The target is a DUF2027 domain-containing protein from Sphingobacteriaceae. Its site includes a strand with exposed hydrophobic side chains, flanked by acidic residues, and the starting design is a 65-residue minibinder of three helices.

Target sequence: MNLKIGDLVRFVEEPIEGHITSIQANDVIGVTDDTGFEIPVLKTKVTLVHGNMRMPEDELEENTSTSNLPFVDKGIFIGVAGEQKNGVAKFYIINETSFELLVSVSVLSGTKVTGVFGNLIPTHDYAQFYMANFATVGKWPTFHIQIIQHSKTLQPRQQPLSKEFRVKPLDLINSKERVEMLNDKVWLYELDKEEEDIGLDKLKSHFISHRPNK

Starting binder sequence: SRAFRRIMRRILRDLERALPRMRWTPEGYEFFRFLKRQALRHGFRRALRRIDRMFKRFARRRLRQ

Backbone model:
């Protein structure tokens, strides 16, 4: 492959495009994107861009799956969807439990609150409770999320959830996780899991994609 | 503008503190692009140089992981 400085290339494994701005050792090239960031890549992992390439990303397939066999008493999440480049984030409560959820979400402002969502979320369903622009991510509010689990069948008593939740801007550098119910990738936060289970296992899965101890 | 600049400085400080332990991710790449676009939009020249330096460190890890 005859690559030279100035060539427009696209990465094979990631949706990154730019011009070659350096040729480095060990078959590494520097590719500079439209914001001026130079990214190192193996020259075997790029292709020259020929004009008029069609992108298969424009095809949408809906996947619906229903998993509803035994009674499930855990699995309440917040999912934050969106691409920073597209400007809008959508906030979901995701109910993977067999309970119906009576949900109230408010925005905290000092000692006061303003309601932004109040509804029932059916079993194995989800609801959008908020939307915000990524441009203002540093100003996104703290939410107070209150949830009462409800079932018409005989179930052990549940403690209601009452959680404060805020997206920190650095959360957005973590890998998103696919949620089949949404057919989308989200930054996922578990609301009803014990603190130890939430912290270590999920962070390892998102930060270190199955590498041996390095 | 002053409030936005304060928020930007806080984000950059937290990002720089996290940088030694960060791995390359597509989401991290997009976050750096987002920050740079915001700094450009608001004319924050000092932030631009800081973002470029941090990205260079972040990007070096792409081929090592």
């Amino acid at each position: 492959m005859n690559l030279k400085i100035g060539d427009l290339v696209r990465f094979v494994e990631e949706p990154i495009e730019g011009h070659i701005t350096s040729i480095q050792a060990n078959d590494v090239i520097g590719v500079t994107d439209d914001t001026g960031f130079e990214i190192p890549v193996l020259k075997t992992k790029v292709t020259l861009v020929h004009g008029n390439m069609r992108m298969p990303e424009d095809e949408l397939e809906e996947n619906t799956s229903t998993s509803n066999l035994p009674f499930v008493d855990k699995g309440i999440f917040i999912g934050v969807a969106g691409e920073q480049k597209n400007g809008v984030a959508k906030f979901y409560i995701i109910n993977e439990t067999s309970f119906e959820l009576l949900v109230s979400v408010s925005v905290l402002s000092g000692t006061k609150v303003t309601g932004v969502f109040g509804n029932l979320i059916p079993t194995h369903d989800y609801a959008q409770f908020y939307m915000a622009n990524f441009a203002t991510v540093g100003k996104w509010p703290t939410f107070h999320i209150q949830i009462i689990q409800h079932s018409k069948t005989l179930q052990p008593r549940q403690q209601p959830l009452s959680k404060e939740f805020r997206v920190k801007p650095l959360d957005l550098i973590n890998s998103k996780e696919r949620v089949e119910m949404l057919n989308d990738k989200v930054w996922l936060y578990e609301l009803d899991k014990e603190e130890e289970d939430i912290g270590l296992d999920k962070l390892k899965s998102h930060f270190i994609s199955h590498r041996p101890n390095k | 503008s002053r409030a936005f600049r304060r928020i930007m400085r806080r984000i950059l400080r937290d990002l720089e503190r996290a940088l030694p332990r960060m791995r390359w991710t597509p989401e991290g790449y997009e976050f750096f692009r987002f920050l740079k676009r915001q700094a450009l939009r608001h004319g924050f020249r000092r932030a631009l140089r800081r973002i470029d330096r941090m990205f260079k460190r972040f990007a070096r890890r792409r081929l090592r992981q």

All structures and outcomes here are computed, and none has been measured in a laboratory. Each variant is compared with the baseline, the best design up to that point.

Phe55→Tyr, in the binder's third helix, is computed to be unfavorable. The phenylalanine lies against target Phe37 and Ile39. Tyrosine keeps Phe37 but trades Ile39 for target Glu38, whose backbone it hydrogen bonds. That bond, even with a new salt bridge from binder Arg37 to target Asp34, apparently does not repay the altered hydrophobic packing.

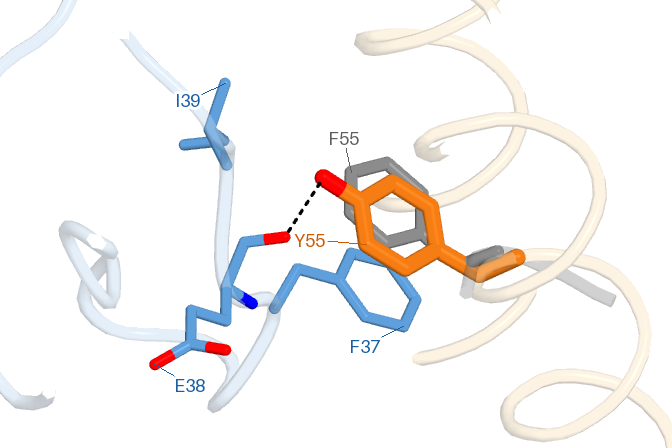
Binder Phe55→Tyr beside target Phe37, Glu38 and Ile39, with the old side chain gray, the new one orange and target residues blue. The close-ups each come from a single predicted structure, whose polar contacts are dashed; the description keeps to bonds found in a majority of the models.

Arg23→Gln with Phe55→Leu comes out far behind in the prediction. Arg23, in the loop after the binder's first helix, has no stable target contact, so suspicion falls on losing the aromatic ring beside target Phe37 and Ile39. The variant cannot be placed reliably on the target, however, and neither mutation is tested alone.

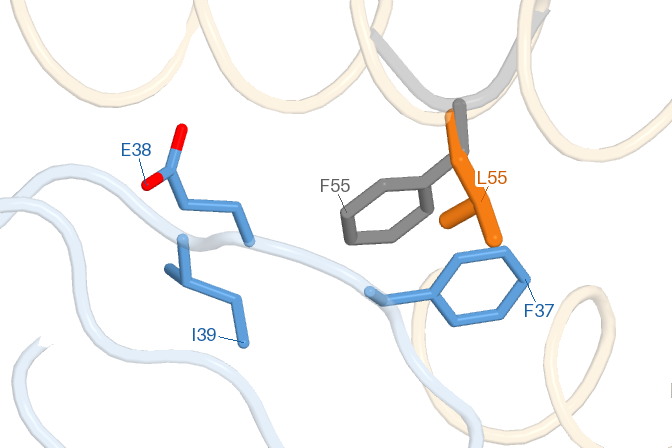
Binder Phe55→Leu, overlaid on the baseline pose, near target Phe37, Glu38 and Ile39.

Predicted affinity decreases sharply with Trp24→Arg, in the same binder loop. Tryptophan hydrogen bonds to target Glu14 while resting against target Ile16 and Ile39, and with arginine no dependable binding mode emerges. A positive charge might suit the glutamate, but it probably cannot replace a broad ring against two isoleucines.

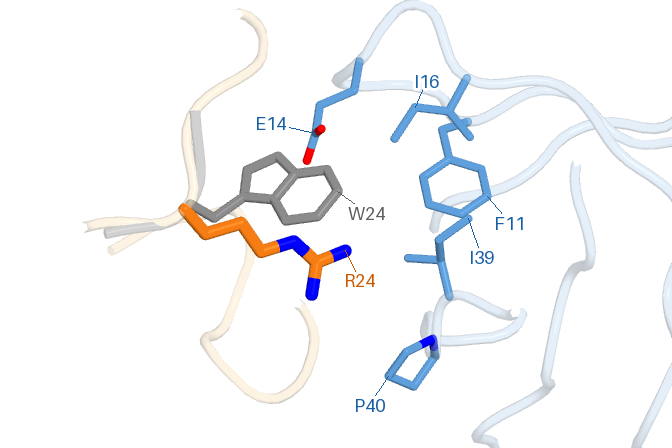
Binder Trp24→Arg among target Phe11, Glu14, Ile16, Ile39 and Pro40.

Arg64→Met, at the end of the binder's third helix, leaves predicted affinity essentially unchanged. Neither side chain engages the target consistently, which fits the indifference to charge here. The starting design remains the baseline.

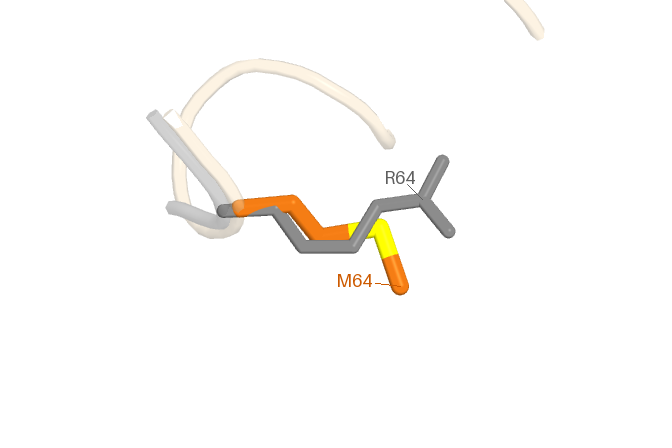
Binder Arg64→Met, with no target residue near enough to draw.

Arg33→Lys, in the binder's second helix, underperforms in silico. Arginine forms salt bridges with target Asp33 and Asp34 and lies along target Thr35 and Phe37. Lysine keeps the packing but loses both bridges, and binder Trp24 slips off target Ile16. Charge alone seems insufficient without the reach and forked geometry of the guanidinium group.

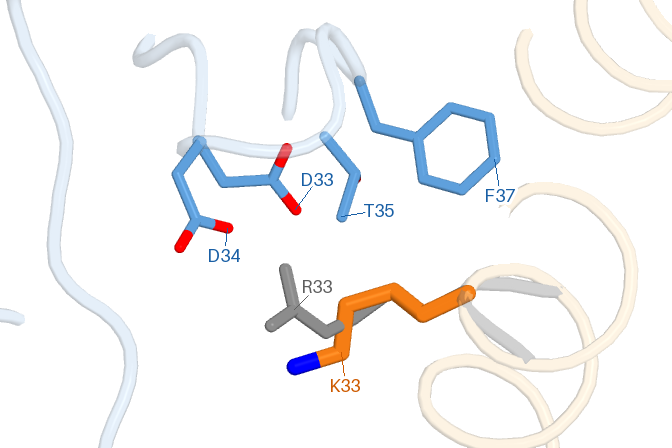
Binder Arg33→Lys beside target Asp33, Asp34, Thr35 and Phe37.

Leu40→Arg, farther along that helix, comes out ahead in the prediction. Leucine has no lasting partner, whereas arginine hydrogen bonds to the backbone of target Thr35. This added anchor plausibly outweighs the contacts lost between binder Trp24 and target Ile16 and between binder Gln38 and target Ala135. Arg40 enters the baseline.

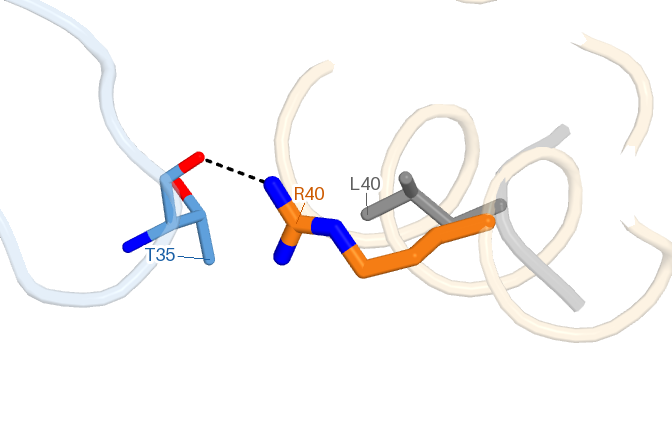
Binder Leu40→Arg next to target Thr35.

The binder mutation Arg33→His is computed to be strongly unfavorable. Histidine still touches target Thr35 and Phe37 and hydrogen bonds to Asp34 and Thr35, but the salt bridges disappear. Added packing elsewhere does not rescue it. A short, mostly neutral ring appears a poor match for adjacent aspartates.

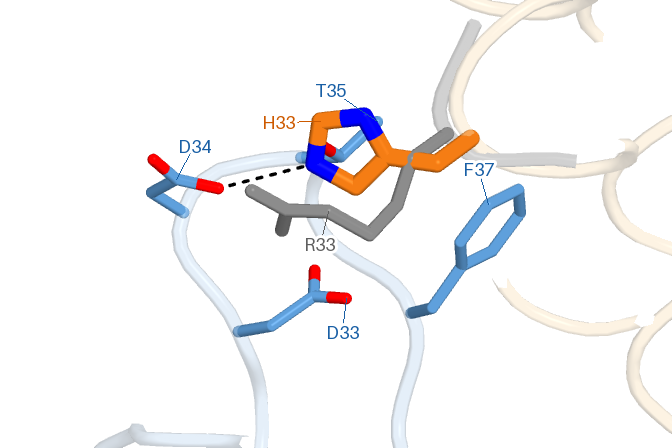
Binder Arg33→His with target Asp33, Asp34, Thr35 and Phe37.

Arg33→Ile also falls far behind the baseline in the prediction, and yields no trustworthy arrangement of the complex. Isoleucine can offer the target's aspartates neither charge nor side-chain hydrogen bonds. Together with lysine and histidine, it suggests that the value of binder Arg33 lies in its salt bridges.

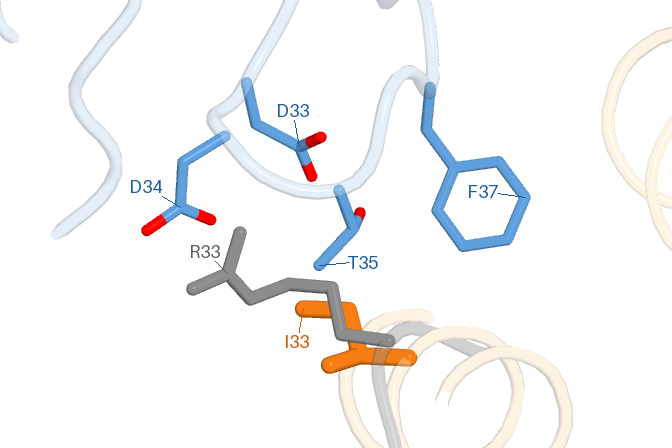
Binder Arg33→Ile with target Asp33, Asp34, Thr35 and Phe37.

With Asp14→Glu in the binder's first helix and Phe31→Tyr in its second, predicted affinity increases. The binder repositions, and residue 14 exchanges a glancing contact with target Leu170 for one with Phe207. The ring at 31 leaves target Gln84, Pro169 and Ile173 for His206, Phe207 and His210, aromatic and partly polar neighbors that may suit tyrosine. The two contributions cannot be separated, and both mutations are carried forward.

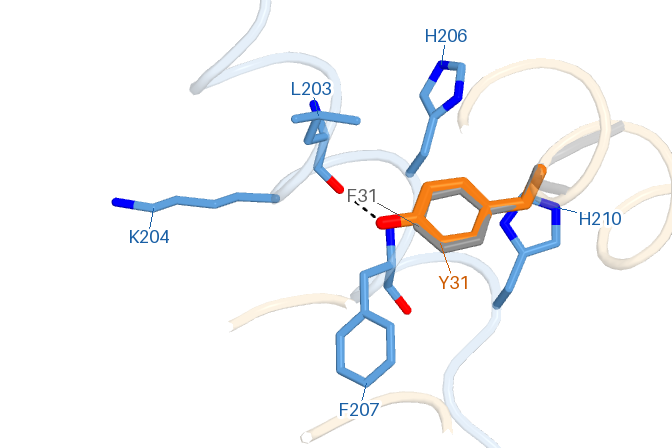
Binder Phe31→Tyr, with the old binder overlaid on the new pose, near target Leu203, Lys204, His206, Phe207 and His210.

Leu35→Ser with Arg41→His, both in the binder's second helix, underperforms by a wide margin in silico. In the baseline, Leu35 only grazes target Leu203 and Arg41 has no regular partner, yet the variant has no convincing placement. The contacts do not explain so large a loss. Serine might weaken the helix or its packing within the binder.

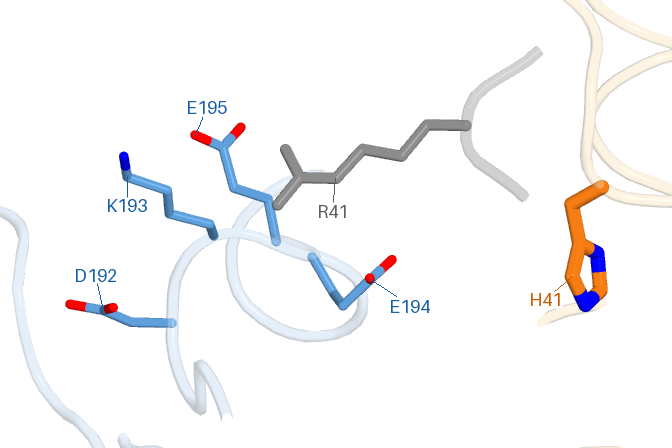
Binder Arg41→His, overlaid on the baseline pose, near target Asp192, Lys193, Glu194 and Glu195.

Tyr29→Trp, in the binder's second helix, brings a large decrease in predicted affinity. Both rings sit against target Ile16, Asp33 and Ile39 and hydrogen bond to Asp33, so the partners alone give no explanation. The binder does move, perhaps because the bulkier indole fits only by displacing the surrounding interface.

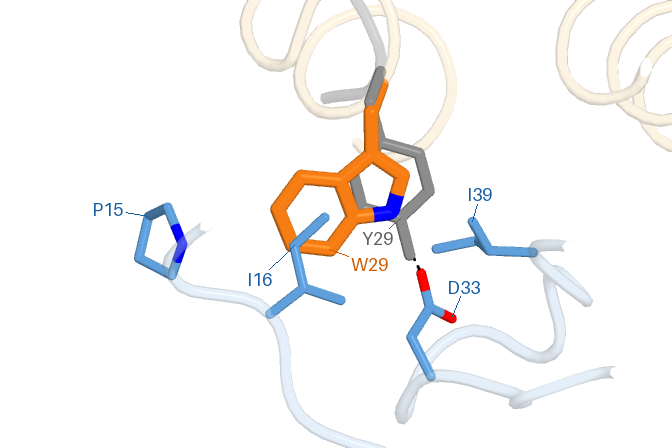
Binder Tyr29→Trp among target Pro15, Ile16, Asp33 and Ile39.

Pro26→Leu, at the start of the binder's second helix, is computed to be favorable. Proline merely brushes target Glu14, while leucine settles against target Pro15 and Ile16 as the pose adjusts. A longer nonpolar side chain probably covers this hydrophobic part of the loop better. Leu26 joins the baseline.

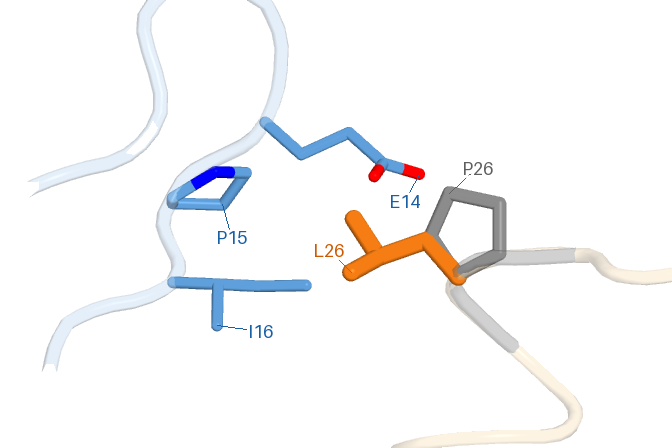
Binder Pro26→Leu, with the old binder overlaid on the new pose, beside target Glu14, Pro15 and Ile16.

A variant combining binder Glu14→Pro, Glu27→Arg, Arg40→Glu and Ala59→Phe comes out far behind in the prediction. Its position on the target is uncertain, leaving only the old contacts as clues. Proline could disrupt the first helix where it meets target Phe207, and glutamate cannot donate Arg40's hydrogen bond to the target Thr35 backbone. In the third helix, phenylalanine may crowd target Glu38 and Pro40, which Ala59 just reaches. Binder Glu27 has no persistent contact to lose. No single mutation can be blamed.

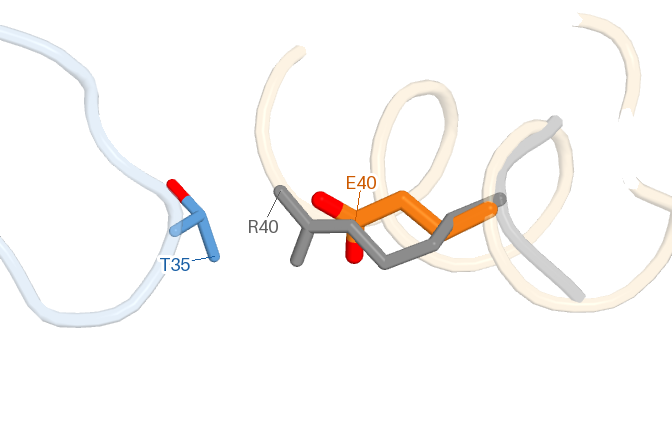
Binder Arg40→Glu, overlaid on the baseline pose, next to target Thr35.

A variant combining binder Ile7→Phe, Glu27→Ala, Gln38→Arg and Phe44→Asp outperforms the baseline in silico. In the first helix, residue 7 moves from target Leu200 and Lys204 to Val72 and Lys74. In the second, Arg38 forms a salt bridge with target Glu96 and a hydrogen bond to the target Lys74 backbone, where glutamine had no stable partner. Ala27 lightly touches target Thr66 and Leu69, and loop residue 44 stays unengaged.

The pose changes too: binder Tyr31 leaves target His206 and Phe207, binder Arg10 pairs with target Asp73, and binder Glu14 and Leu15 meet target Pro70. Matching both the nonpolar and the acidic residues around this target loop may explain the gain, though no mutation is isolated. All four are kept.

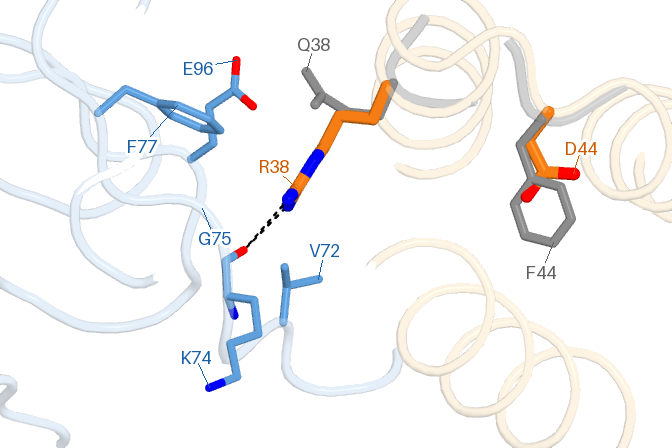
Binder Gln38→Arg and Phe44→Asp, with the old binder overlaid on the new pose, and target Val72, Lys74, Gly75, Phe77 and Glu96.

When binder Phe7→Val, Ile11→Thr, Leu26→Gln and Tyr31→Phe are made together, predicted affinity decreases. Tyr31 had rested on target Leu69, Pro70 and Val72 and hydrogen bonded to the Pro70 backbone. Phenylalanine, lacking the hydroxyl, lies instead on target Leu203, Lys204, Phe207 and Ile208. Val7 only skims target Leu200 and Asp201, residue 11 moves from target Pro70 to Lys204, and Gln26 keeps target Pro15 but loses Ile16. New salt bridges to target Lys204 and Glu194 seem not to offset the lost grip around Pro70, and none of these mutations is retained.

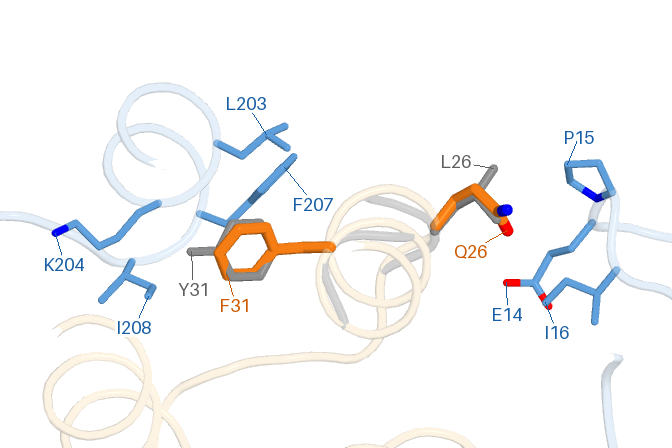
Binder Tyr31→Phe and Leu26→Gln, with the old binder overlaid on the new pose, near target Pro15, Ile16, Leu203, Lys204, Phe207 and Ile208.

The best design overall carries Ile7→Phe, Asp14→Glu, Pro26→Leu, Glu27→Ala, Phe31→Tyr, Gln38→Arg, Leu40→Arg and Phe44→Asp. It comes out far ahead of the start in the prediction, with a confidently modelled interface.

Final binder sequence: SRAFRRFMRRILRELERALPRMRWTLAGYEYFRFLKRRARRHGDRRALRRIDRMFKRFARRRLRQ

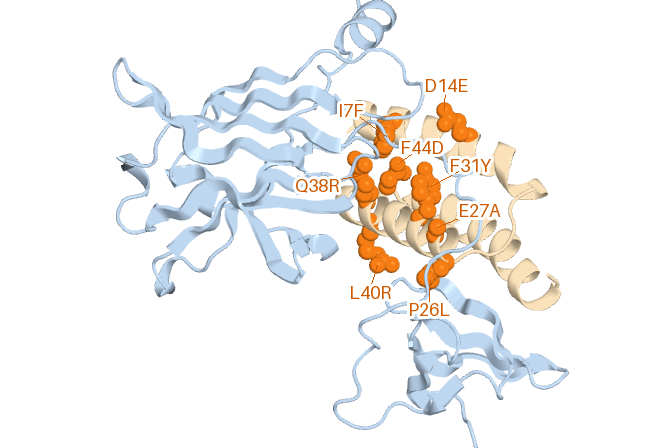
The final complex, with the target pale blue, the binder pale orange and side chains that differ from the start as orange spheres.

The predictions favor a binder that covers target Ile16, Phe37 and Ile39 with aromatic side chains, here Trp24, Tyr29, Phe32 and Phe55, and extends that cover to target Pro15 with a nonpolar Leu26. They favor arginine at binder position 33 for target Asp33 and Asp34, and at 40 for the target Thr35 backbone. Single mutations support all these choices except Phe32. Like binder Arg62, which pairs with target Glu14, it is present in both the starting and final interfaces but untested.

On the less direct evidence of combined mutations and shifting poses, the predictions also favor binder Phe7, Ile11 and Tyr31 against the target loop from Leu69 to Lys74, with binder Arg10 meeting target Asp73 and binder Arg38 and Arg41 meeting target Glu96. They disfavor replacing binder Arg33, even with lysine, exchanging Trp24 for arginine, enlarging Tyr29 or adding a hydroxyl to Phe55.